# Minibinder mutations against LptA

Our target is the lipopolysaccharide transport periplasmic protein LptA, from a Campylobacterota bacterium.

Target sequence: MQLLLLLILPFGLCAEKVEVTSKNFYAKDSENQAHFIDDVLVKQGKSWIHSDRLIVYFDENNETIQYDAIGNATFEIFKEQSHYKGKAQKVTHFPRTAEYLFAGDAVINDVTKDRQVKGNTIVIESVTGNAIVKGTSKKPIKFIFDTEKKK

Starting binder: SEKEEKKRLMEKIIDLFEKMMDLEEKIARLFEELASSDSSSSEEKAAIEKEIARLMKEYMALHDQMEELMEMLRKVSKEEENDLNALFEDEDQ

Every structure and binding change here comes from a computer prediction, and none is measured.

## The helices against the target's strands

From what the model says, F17Y+M72Q likely enhances binding, and it becomes our reference. The binder's Phe17, on helix 1, rests against the target's Thr92, Leu101 and Thr121. Tyrosine keeps that packing, reaches Ala103 and hydrogen-bonds to Thr92 through its added hydroxyl. Position 72 makes no lasting contact either way, so tyrosine is the likelier cause, though we don't see it alone.

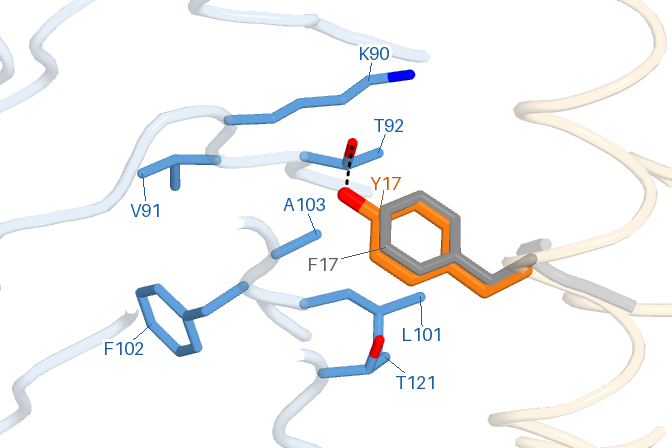
F17Y near the target's Thr92, Leu101 and Thr121, with the old side chain gray, the new one orange and target residues blue. Dashes in these pictures mark polar contacts in a single prediction; the description keeps to bonds found in a majority of the models.

We check I52E+M60S+E71K in silico, and it looks like a major downgrade, with no reliable placement on the target. The original residues, all on helix 2, only graze the target: Ile52 at Glu31, Met60 at Tyr57 and Ile65, and Glu71 at Thr97. Such light contacts don't explain the loss.

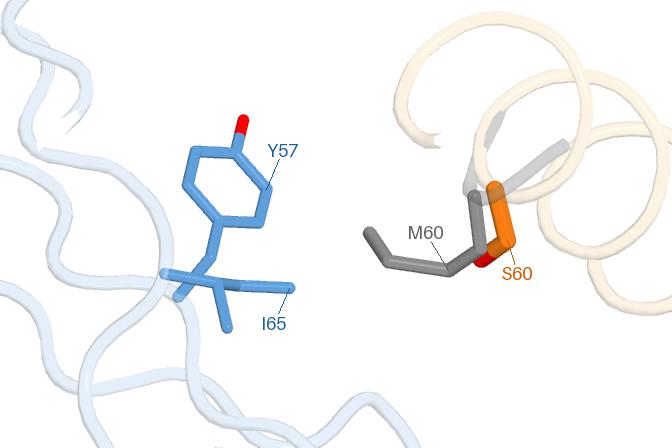
M60S beside the target's Tyr57 and Ile65, with the mutant overlaid on the reference pose.

With A28E+E71T in place, the binder appears to outbind the reference in the model, so we keep both. Ala28 on helix 1 has no steady partner, whereas the longer, negative glutamate forms a salt bridge with the target's Arg53. Thr71 still just brushes Thr97, and the binder's Arg74 gains a salt bridge to Glu99. The new charge pairs may account for the gain.

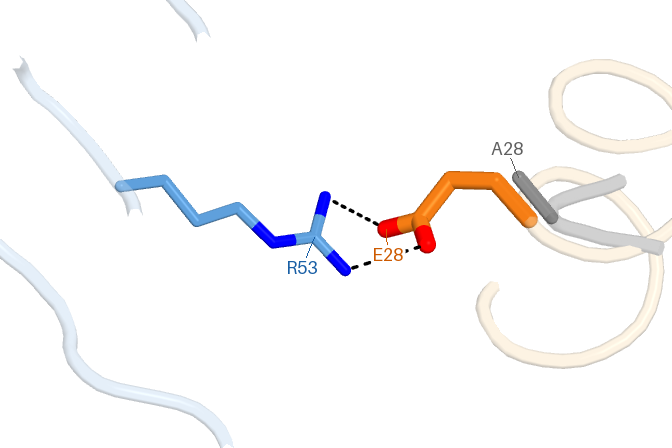
A28E and the target's Arg53.

As a variant of the reference, E24W+E67K+T71M+S77R is predicted to be a far weaker binder, with no trustworthy pose. In the reference, Glu24 pairs with the target's Lys90, Glu67 pairs with Arg96, and Ser77 hydrogen-bonds to Glu125, while Thr71 hardly participates. Removing both acids and setting lysine beside Arg96 could be costly, but we can't separate the effects.

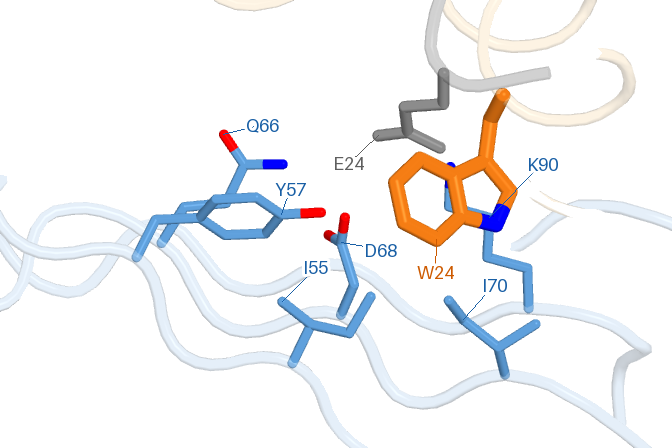
E24W among the target's Tyr57, Asp68, Ile70 and Lys90.

## Around the target's Glu125, Ile132 and Lys134

It seems from the prediction that E18Q+L73Y binds much less strongly than the reference. Neutral glutamine loses the salt bridge from the binder's Glu18 to the target's Lys134. On helix 2, Leu73 lies against Glu125, but the bulkier tyrosine meets Ile132 instead. The pose shifts, and the binder's Ser77 loses its hydrogen bond to Glu125. Either mutation could be responsible.

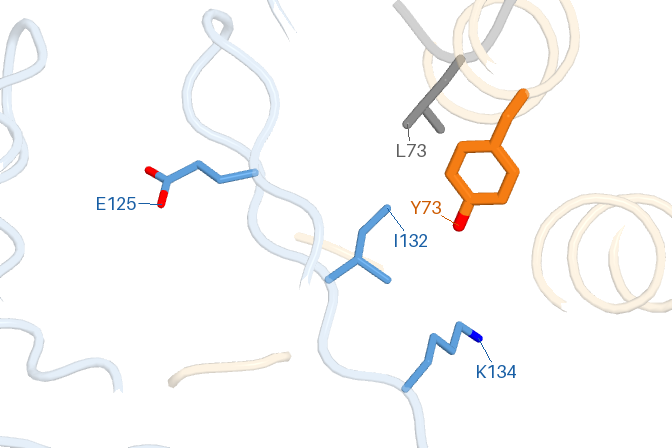
L73Y with the target's Glu125, Ile132 and Lys134.

The model says K6N+I14D likely diminishes binding sharply, and it finds no convincing arrangement. On helix 1, Lys6 touches the target's Glu125, and Ile14 nestles among Thr121, Val123, Ile132 and Lys134. Burying a charged aspartate in that largely nonpolar patch is the natural suspect.

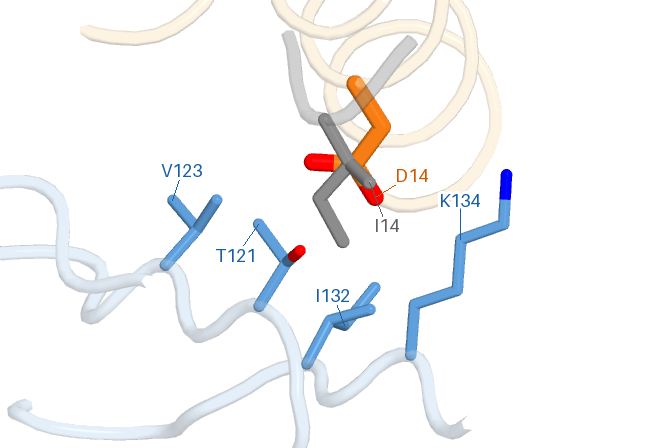
I14D near the target's Thr121, Val123, Ile132 and Lys134, with the mutant overlaid on the reference pose.

## Around the target's Gln66 and Phe143

Checked in silico, K6S+H63Q+E81K looks like an upgrade, and it is our new reference. At position 63 on helix 2, glutamine keeps histidine's hydrogen bond to the target's Gln66 but gives up packing on Ile65 and Phe94. Ser6 lets go of Glu125, and position 81 loosens against Val127. Meanwhile, the binder's Lys3, Lys7 and Met10 gain contacts with Phe145, Phe143 and Asn130, respectively. Perhaps that extra packing outweighs the losses.

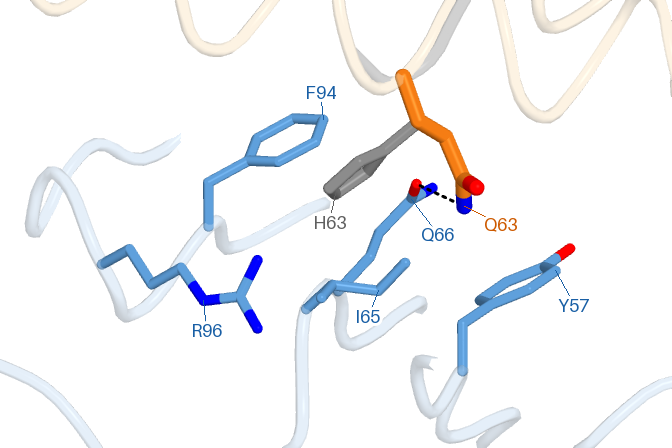
H63Q beside the target's Ile65, Gln66 and Phe94.

With K7R+E18L+E24L in place, the modelled binder appears to underperform the reference. Arg7 loses lysine's contacts with the target's Phe143 and Phe145. Leu18 packs against Thr121, and Leu24 against Asp68, Ile70 and Lys90, but neither can keep glutamate's salt bridge, to Lys134 and Lys90 respectively. The binder's Glu28 also parts from Arg53. Nonpolar packing seems not to repay these losses.

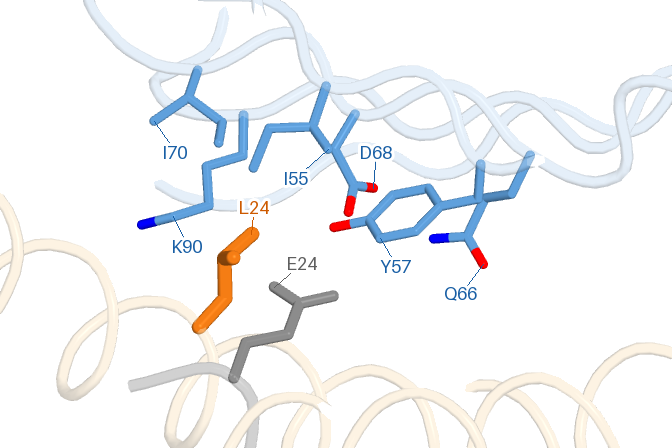
E24L among the target's Asp68, Ile70 and Lys90.

Relative to the reference, F31L+Q63F+L73W+F88W is a much weaker binder by prediction, and its pose is uncertain. Phenylalanine cannot make Gln63's hydrogen bond to the target's Gln66, and tryptophan may crowd Glu125 where Leu73 fits. The mutant also replaces Phe31, which touches the target's Lys28 and Glu31, and Phe88, which touches Lys150, so the cause stays open.

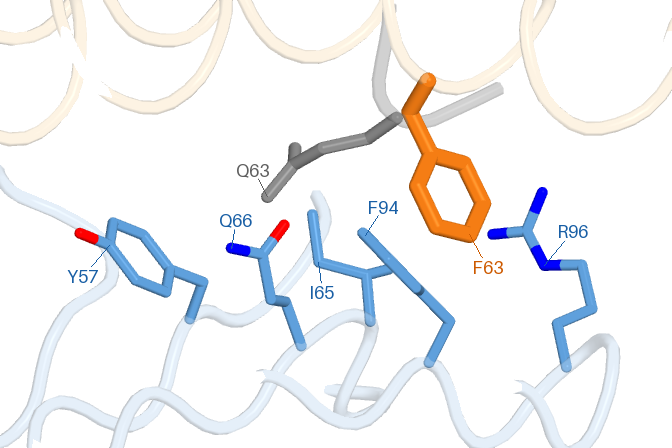
Q63F near the target's Tyr57, Gln66 and Phe94.

## Along the target's loops and neighboring strands

It seems that M60R+M70L+R74K+F88A binds the modelled target more strongly than the reference, and we carry it forward. The binder's Met60 has no steady contact by now, but arginine pairs with the target's Glu60 and lies against Ile65. Leu70 retains methionine's packing on Phe94, Thr97 and Glu99, though not Leu101.

Lys74 keeps arginine's bonds to the target's Glu99 and Thr97 backbone, losing both a salt bridge to Glu80 and an unfavorable approach to Lys79. Ala88 gives up Lys150. Better charge matching is a plausible explanation, but no mutation is isolated.

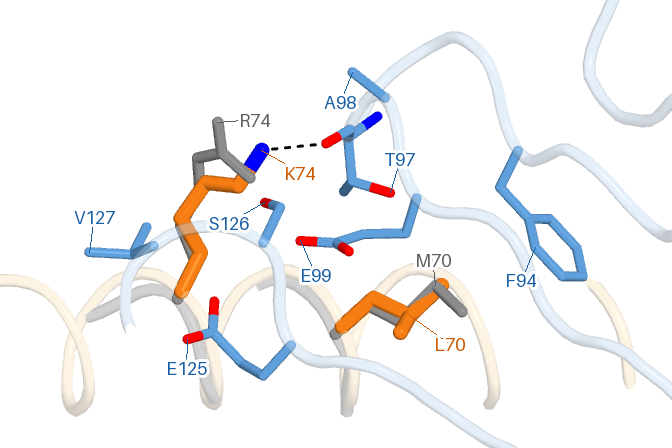
R74K and M70L beside the target's Phe94, Thr97, Glu99 and Val127.

From what the model says, E18D+M20D+E28L likely has little effect on binding, so the reference stands. Asp18 forms a salt bridge with the target's Lys134, where glutamate packs and hydrogen-bonds to Thr121. Asp20 replaces a lightly touching methionine and sits near the like-charged Asp68. Leu28 trades the Arg53 salt bridge for packing on Ile55. Gains and losses may cancel.

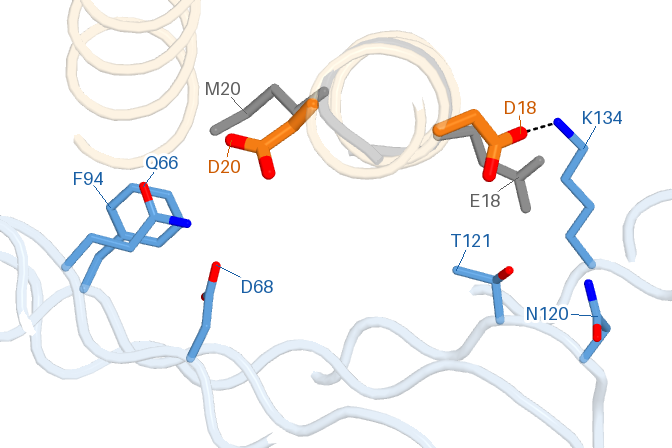
E18D and M20D near the target's Asp68, Thr121 and Lys134.

We check K3Q+E79Q in silico; it looks like a wash, and we keep neither. Near the start of helix 1, glutamine lies on the target's Phe145 just as lysine does, suggesting that this contact needs no charge. The binder's position 79 has no regular partner before or after.

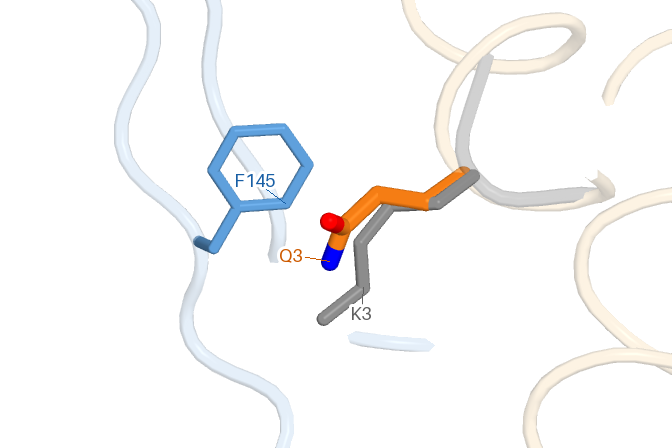
K3Q against the target's Phe145.

With K3Q+Q93N in place, the binder appears to match the reference in the model, so again nothing is carried forward. Gln3 still touches the target's Phe145, and the binder's last residue makes no steady contact as either amide.

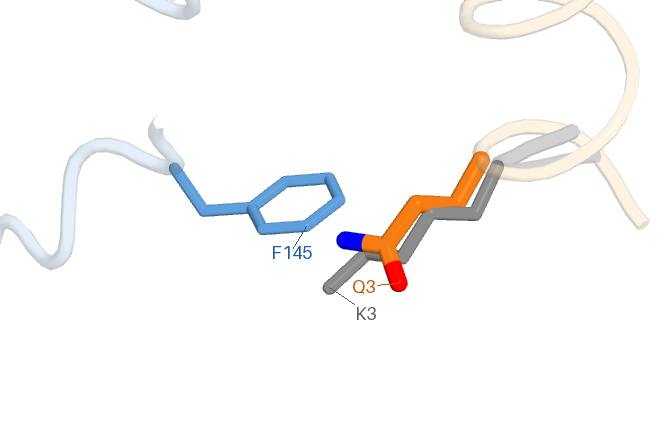
K3Q and the target's Phe145.

Compared with the reference, E24V+F31T+Y59W+L73F is predicted to be a weaker binder. Val24 loses the salt bridge to the target's Lys90. On helix 2, Trp59 still packs against Tyr57 but lacks tyrosine's hydrogen bond to Gln66. Phe73 adds contact with Glu99, position 31 stays marginal, and the binder's Glu67 separates from Arg96. The lost polar pairings probably matter.

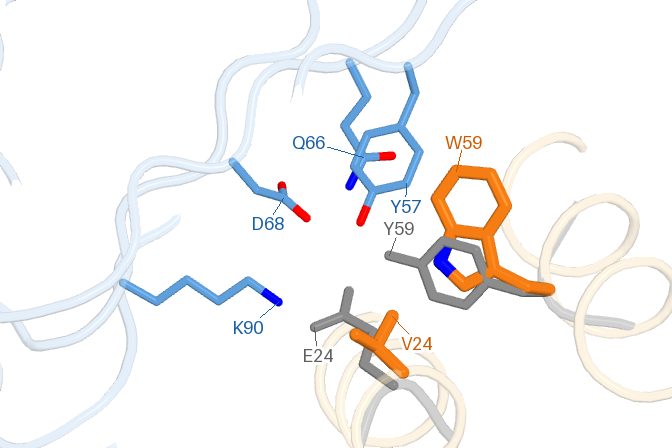
Y59W and E24V near the target's Tyr57, Gln66, Asp68 and Lys90.

It seems from the prediction that E67H+L73T binds about as strongly as the reference, which stays. His67 packs on the target's Arg96 in place of glutamate's salt bridge, so that bridge looks dispensable here. The smaller Thr73 only skims Glu125, apparently at little cost.

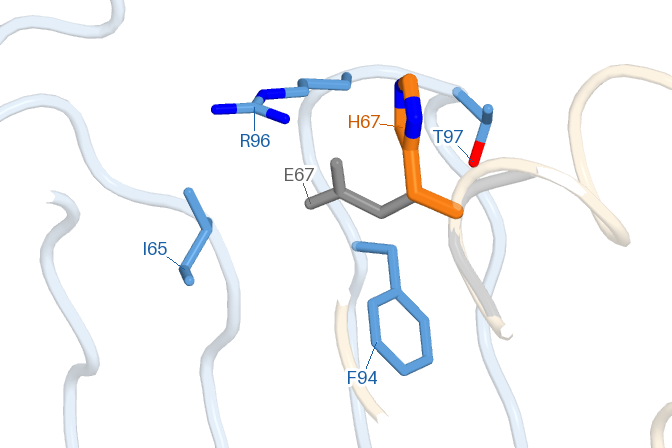
E67H beside the target's Phe94, Arg96 and Thr97.

## The whole interface

Our best design combines F17Y+M72Q, A28E+E71T, K6S+H63Q+E81K and M60R+M70L+R74K+F88A. It is predicted to bind far better than the starting binder, with a confidently modelled interface.

Final binder: SEKEESKRLMEKIIDLYEKMMDLEEKIERLFEELASSDSSSSEEKAAIEKEIARLMKEYRALQDQMEELLTQLKKVSKEEKNDLNALAEDEDQ

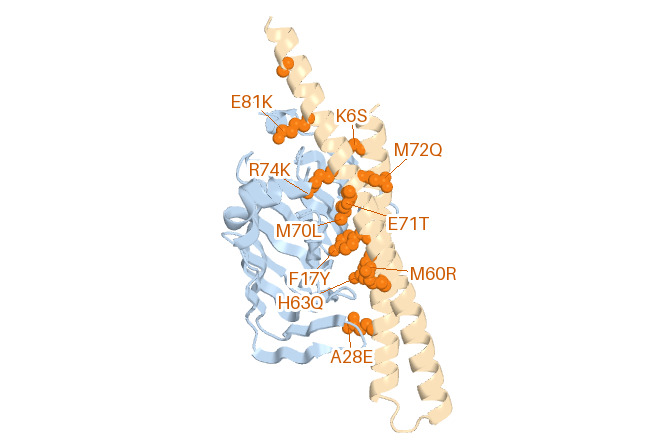
The final complex, with the target pale blue, the binder pale orange and side chains that differ from the start as orange spheres.

So what does LptA want? On helix 1, the predictions favor a nonpolar residue at 14 against the target's Val123 and Ile132, and tyrosine at 17 to pack and hydrogen-bond at Thr92. They favor acids at 18 and 24, facing Lys134 and Lys90, since every mutant that removes either charge fares worse. Position 28 accepts glutamate or, in one combination, leucine, and position 3 takes lysine or glutamine against Phe145.

On helix 2, they favor hydrogen-bonding side chains at 59 and 63 for the target's Gln66, a nonpolar residue at 70 against Phe94, and positive charges at 60 and 74 for Glu60 and Glu99.

They argue against aspartate at 14, lysine at 67 beside the target's Arg96, and aromatic rings at 73, where leucine or threonine suffices. These mutations all come in combinations, so each preference remains an inference.